User: The target is a bacterial polymer-forming cytoskeletal protein, or possibly one domain of it: MARRQVSEHPTFLQVSPRTVLSPGTAISGKLSFNLPVKIDSRFKGEVKSSELLVVGPNAEVEARISARHLQIEGSLVGTVHVSGWVEILPGGRFRGEIEAGKLRVYPGGVFEGRGDVVREEAAFPG

The starting design is a 93-residue minibinder: GPVDVYIKIDKKNPEDPTVYDADGNPADVTVDEDPDDAPDGYVALDITVTVDGKTVTLRFIYNKYDPDDPNAPLELDLNYLSGEPIRLRLVVQ

Predicted complex (target, then binder):
Amino acid sequence: MARRQVSEHPTFLQVSPRTVLSPGTAISGKLSFNLPVKIDSRFKGEVKSSELLVVGPNAEVEARISARHLQIEGSLVGTVHVSGWVEILPGGRFRGEIEAGKLRVYPGGVFEGRGDVVREEAAFPG
Amino acid sequence: GPVDVYIKIDKKNPEDPTVYDADGNPADVTVDEDPDDAPDGYVALDITVTVDGKTVTLRFIYNKYDPDDPNAPLELDLNYLSGEPIRLRLVVQ
């Protein structure tokens, strides 16, 4: 077993998210998922997921997000509550507030967020 | 309000970050590298930044198995964020 295969790395969990919002659409509202999904469009609103949520490379999302794991390949602005890992991949960018335990940023990723000394909602135990 | 801290980290040299304030002035920074304070195969890098007399410490964890791998992530441990309130702008290259 290669040492790069660890359960704490969502991108290597052998999960193929299902694209639920494809490029060329613009949707607003409240979405709820219990399986790995990808949003790859413009979206504004709220997303609740009990699994992996992927903000795809063509996505422009402005939302309040709750998820277990979050992978950002495109643009995300908003407030994020993640109980597991947040990853910002090459080309991904986040602006806003994150409450998560750990954040992984790949080369080419951008994080612009607020941090407090011992923020009340700064982390979700993983 | 929060102190604006801008950090650029070159993945090939993460122990030498570029840190500046909102006006583009270099910040006072101390970098401590402690491989024993990270999971096996990783290195913990503590960056302490002082801007306008306010101090914050951020912890980064990186995988030393492939330090030259351009696709390897740099991990920010938000649970170790300590010190003054900040607004962080982090760019990894």

How does it sit on the target?

Reply: Every structure and effect here is a prediction, with no binding measurements behind it. Two binder strands pair with the target through backbone hydrogen bonds. In one, L74 and L76 bond to target V105 and L103, while E75 forms salt bridges with target K102 and R104. In the other, L88, L90 and V92 bond to target G113, F111 and G108, with both leucines resting against F111. Between the strands, the binder's loop residue L78 lies against target A100.

User: Is the R87D variant predicted to bind more tightly than the starting design?

Reply: No, less tightly. The binder's strand residue R87 lies against target R114. An aspartate might seem a natural partner for that arginine, but the variant has no reliable pose, so its contacts cannot explain the loss.

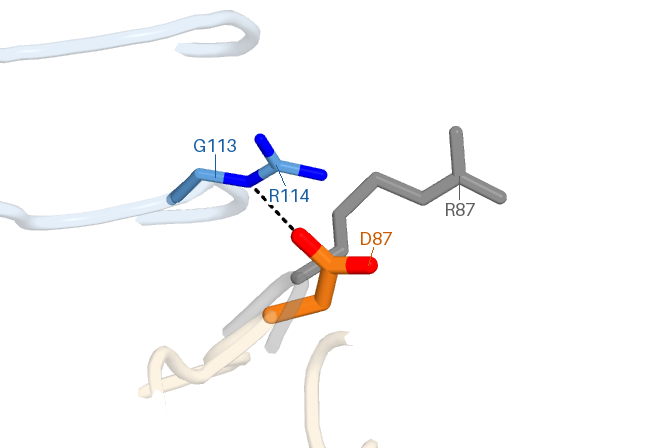
R87D beside target G113 and R114, with the old side chain gray, the new one orange and target residues blue. The close-ups each come from a single predicted structure, whose polar contacts are dashed; the discussion ignores those that don't recur across predictions.

User: Say whether S82T is expected to hurt or help binding.

Reply: It helps, in the prediction, and becomes the best design so far. Neither serine nor threonine at this loop position keeps contact with the target. Elsewhere, binder R87 settles against target G113, while hydrogen bonds from binder Y42 to target H9 and from binder L78 to target G101 disappear. Any benefit is probably indirect, perhaps through the branched threonine shaping the loop.

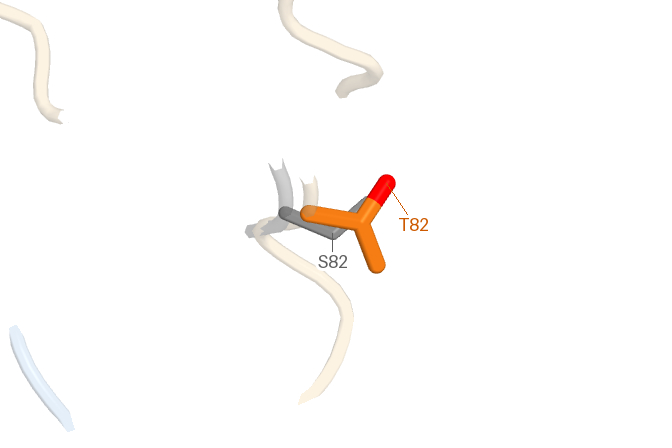
S82T, with no target residue near enough to draw.

User: With T82 in place, how does R87D look for binding?

Reply: Poor; predicted binding deteriorates. Binder R87 rests on target G113, whereas D87 forms a salt bridge with target R114. Binder K11 packs against target P107 and L78 regains its bond to target G101, but binder V91 loses contact with target V110. An attractive charge pair evidently does not guarantee a better design.

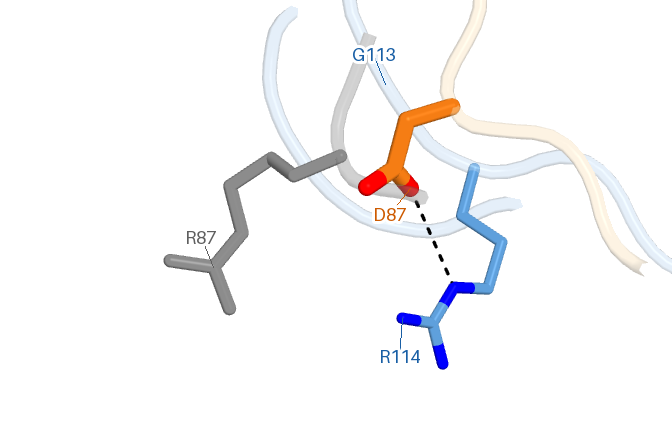
R87D with target G113 and R114.

User: Judge the variant with E33P, P35A and L78I: does predicted binding drop?

Reply: Yes, it drops sharply, leaving no trustworthy pose. Binder positions 33 and 35 have no lasting target contact beforehand, whereas L78 nestles among target A100, G101, L103 and G115. Disturbing that fit is a plausible cause, though proline could also disrupt the strand at position 33.

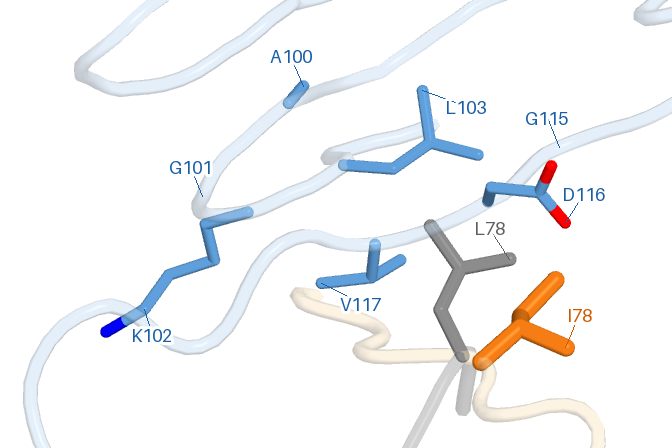
L78I near target A100, G101, L103 and G115.

User: True or false: P73V, L78R, L88W and V91F together strengthen predicted binding.

Reply: False; it gets much weaker, and the pose is uncertain. All four original residues touch the target: P73 at R104 and Y106, L78 around L103, L88 at F111, and V91 at V110. A charge in a largely nonpolar niche and bulky rings on the pairing strand could each interfere.

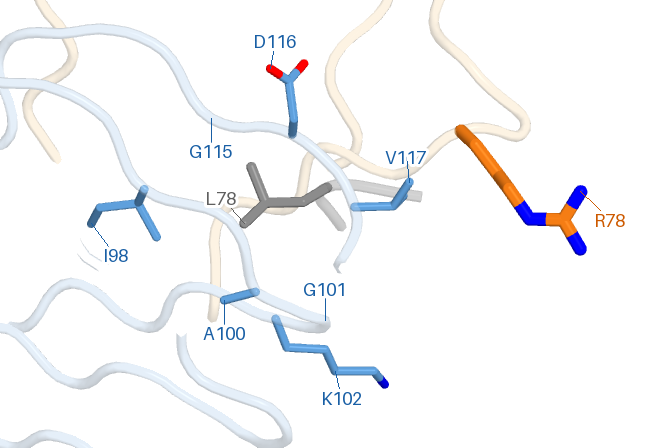
L78R laid onto the earlier design's pose, near target I98, A100 and G101.

User: Should E75H, L78K, L81M and I86V bind more tightly than the best design so far?

Reply: No, far less tightly by prediction, with no dependable pose. Histidine gives up the negative charge that pairs binder E75 with target K102 and R104, and lysine puts a charge in place of L78. These seem likelier causes than the changes at L81 and I86, which only graze target G115 and R114 respectively.

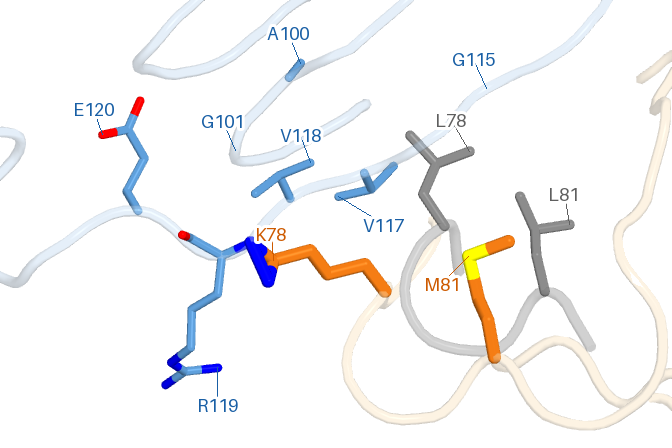
L78K and L81M near target A100, G101, G115 and V117.

User: Does K11G hurt or help?

Reply: It hurts predicted binding badly. The binder's loop residue K11 only brushes target P107, and glycine makes no lasting contact. So small a loss hardly explains the result, although glycine may also loosen the loop.

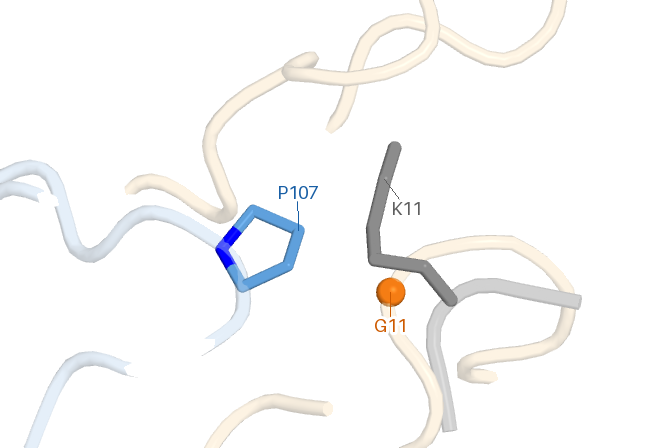
K11G beside target P107.

User: How do L74D, E75S, N79M and I86M look together?

Reply: Very poor; predicted binding falls steeply and the placement is unreliable. Binder L74 bonds through its backbone to target V105, and aspartate generally suits strands badly. Serine also removes E75's attraction to target K102 and R104. Binder N79 and I86 make only glancing contacts, so the first two changes are the stronger suspects.

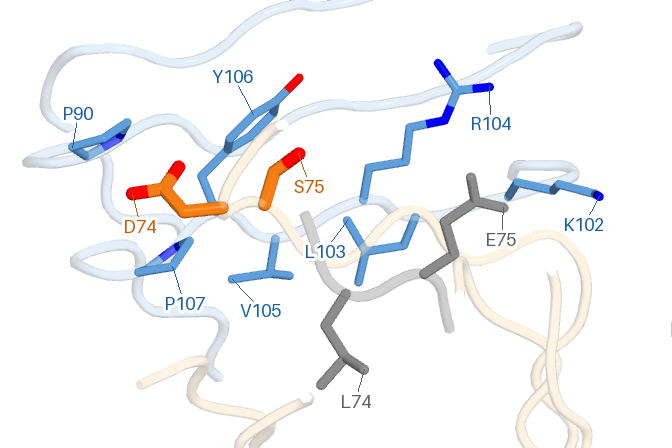
E75S and L74D laid onto the earlier design's pose, along target K102 through P107.

User: Judge P70F, L74D and L76I: does binding drop?

Reply: Yes, the predicted drop is large, and no pose is convincing. Binder P70 just reaches target P107, while L74 and L76 pair with target V105 and L103. Both variants containing L74D fare badly, which suggests disturbed strand pairing, but neither isolates that change.

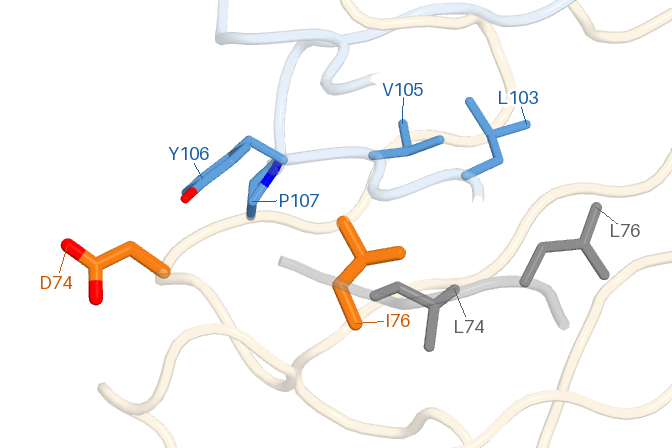
L76I and L74D laid onto the earlier design's pose, beside target L103 and V105.

User: True or false: L78H strengthens binding.

Reply: False; computed binding is much weaker. Leucine fits against target A100, G101, L103 and G115, but histidine only skims G101, K102, V117 and V118. Binder R87 also loses its packing on target G113. The polar ring appears unable to fill the leucine's niche.

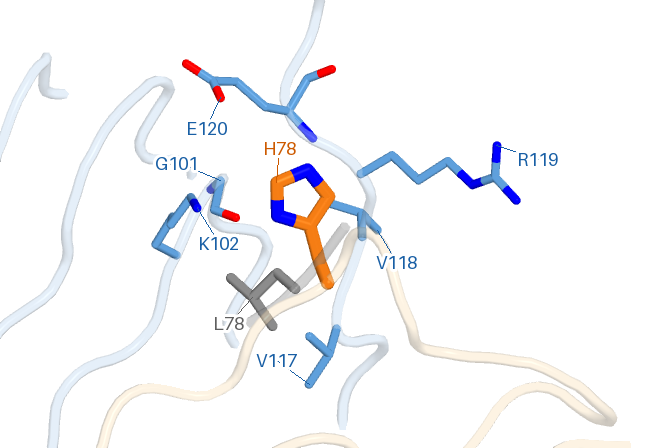
L78H, with the old binder laid onto the new pose, near target G101, K102, V117 and V118.

User: Does L78I alone bind more tightly than the best design so far?

Reply: No, it is predicted to bind far less tightly. Isoleucine keeps target L103 and reaches I98, but gives up A100, G101 and G115. It is as hydrophobic as leucine but branches closer to the backbone, so shape probably matters here too.

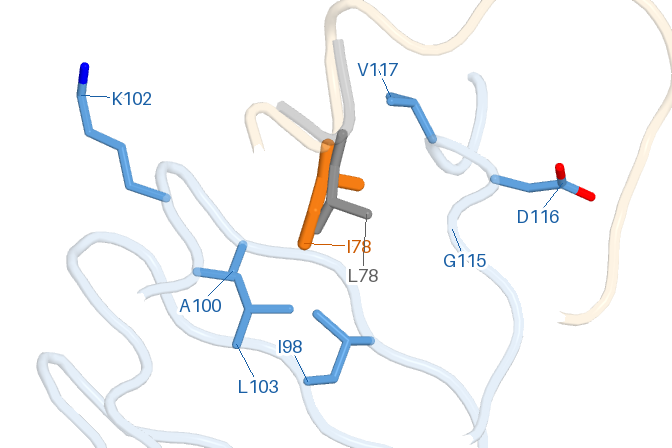
L78I among target I98, A100, L103 and G115.

User: Say whether K11H, L74I and I86V together hurt or help.

Reply: They help predicted binding, and all three carry into the new best design so far. Binder H11 packs against target P107, which lysine only brushed. I74 preserves the backbone bond to target V105, and V86 lightly touches target G113 as well as R114. A ring against proline and a strand-friendly isoleucine are both plausible gains, but the credit cannot be divided.

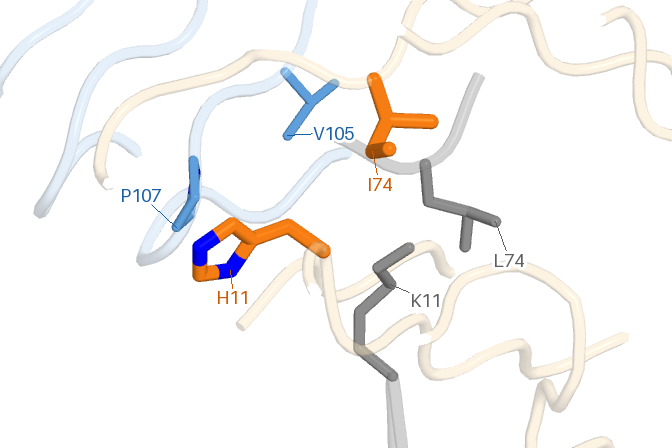
L74I and K11H with target V105 and P107.

User: How does R87M look?

Reply: Unremarkable, with predicted binding about unchanged, so arginine stays. Binder R87 now only grazes target G113, while methionine lies against both G113 and R114. The added packing brings no clear benefit, and the positive charge seems dispensable.

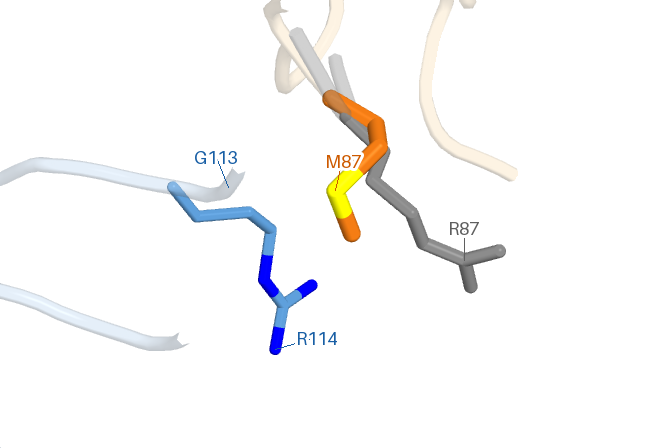
R87M beside target G113 and R114.

User: Judge E75Y, V86L and L88A: does binding drop?

Reply: Yes, it is predicted to drop a long way. Binder Y75 touches target H9, W85 and R104, but loses the salt bridge to R104. A88 keeps its backbone bond to target G113 yet no longer covers F111, and binder L90 loses contact with target V105. L86, like valine, makes only light contacts. The lost charge pairing and hydrophobic packing may both contribute.

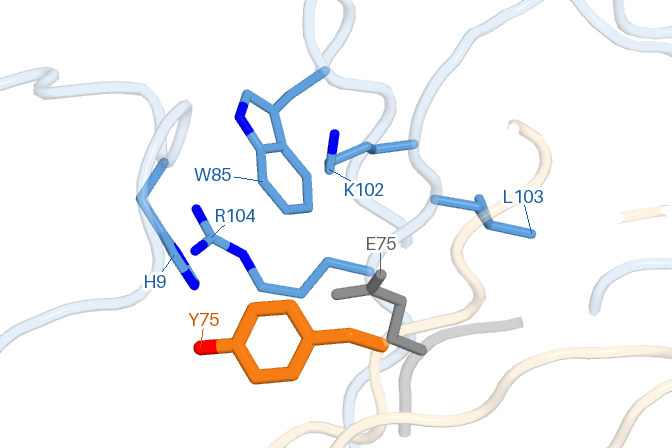
E75Y near target H9, W85, K102 and R104.

User: True or false: Y20T, Y80R, L81I and R87D together strengthen binding.

Reply: True, predicted binding improves, and all four carry into the new best design so far. Binder I81 packs against target G115, which leucine only brushed. D87 trades a slight contact with target G113 for packing and a salt bridge with R114. Binder positions 20 and 80 have no lasting target contact either way, and L90 loses its packing on target V105. Since R87D alone is unfavorable in both earlier designs, its effect may depend on its surroundings, or the other changes may outweigh it.

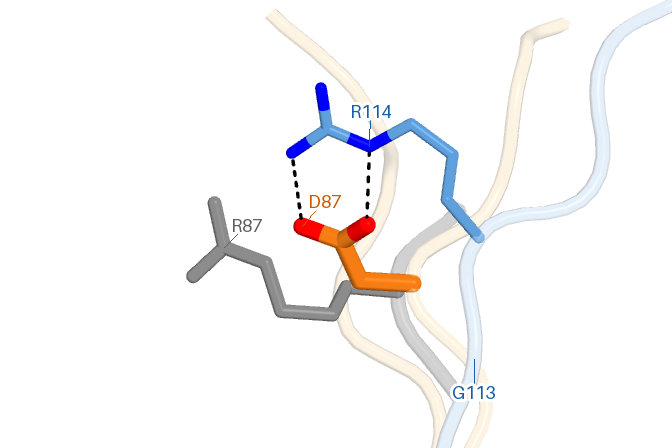
R87D next to target G113 and R114.

User: Is the variant with A72K, D77L, E84W and V86A expected to bind more tightly than the best design so far?

Reply: No, far less tightly by prediction, and without a credible pose. Binder A72 just touches target P107, while D77 and E84 make no persistent contact. V86 now bonds through its backbone to target G115, and alanine might support that strand less well. Replacing two acidic residues with hydrophobic ones could also unsettle the binder, so the cause remains unclear.

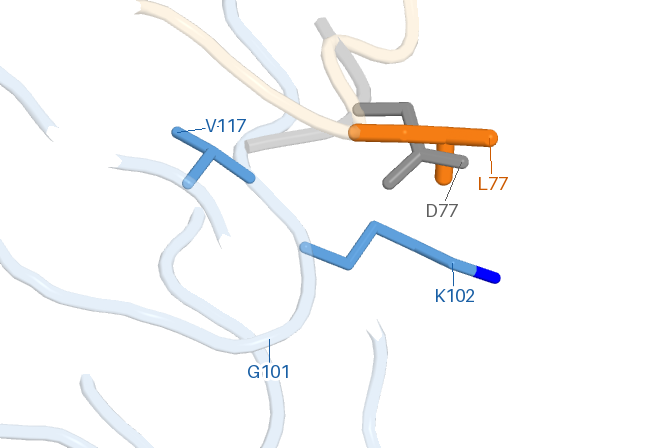
D77L near target G101, K102 and V117.

User: Which design comes out best overall?

Reply: The one carrying K11H, Y20T, L74I, Y80R, L81I, S82T, I86V and R87D. Its modelled interface is confident, and its predicted binding is far better than the starting design's.

Its sequence is: GPVDVYIKIDHKNPEDPTVTDADGNPADVTVDEDPDDAPDGYVALDITVTVDGKTVTLRFIYNKYDPDDPNAPIELDLNRITGEPVDLRLVVQ

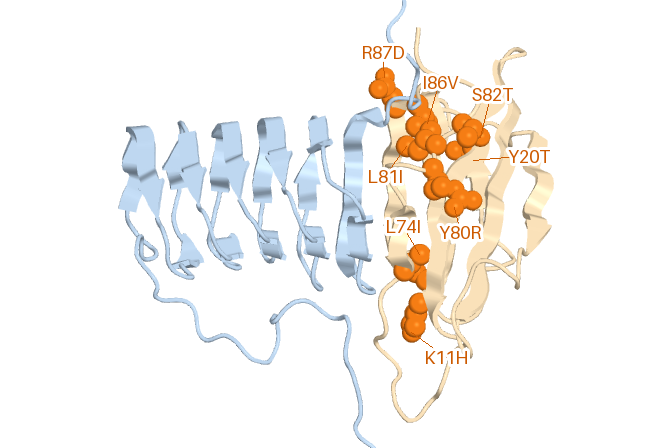
The final complex, with the target pale blue, the binder pale orange and side chains that differ from the start as orange spheres.

User: What does this target want from a binder?

Reply: The predictions favor two strands that pair with its backbone: binder positions 74 and 76 along target V105 and L103, and positions 86, 88, 90 and 92 along target G115 back to G108. Hydrophobic side chains accompany that pairing, with L76 on target L103, L88 and L90 on target F111, and V92 against target V105 through P107. The clearest preference is leucine at binder position 78, against target I98, A100 and L103; even isoleucine fares much worse.

Around this core, the best design sets H11 against target P107 and I81 against target G115, and keeps the indirectly helpful T82. It pairs binder E75 with target R104, R89 with target E112, and D87 with target R114, although D87 is favored only in combination with other changes.

The predictions argue against replacing binder L78 or putting glycine at position 11. Less certainly, because these changes come only in groups, they discourage aspartate at 74, losing the negative charge at 75, and making L88 much smaller or much larger.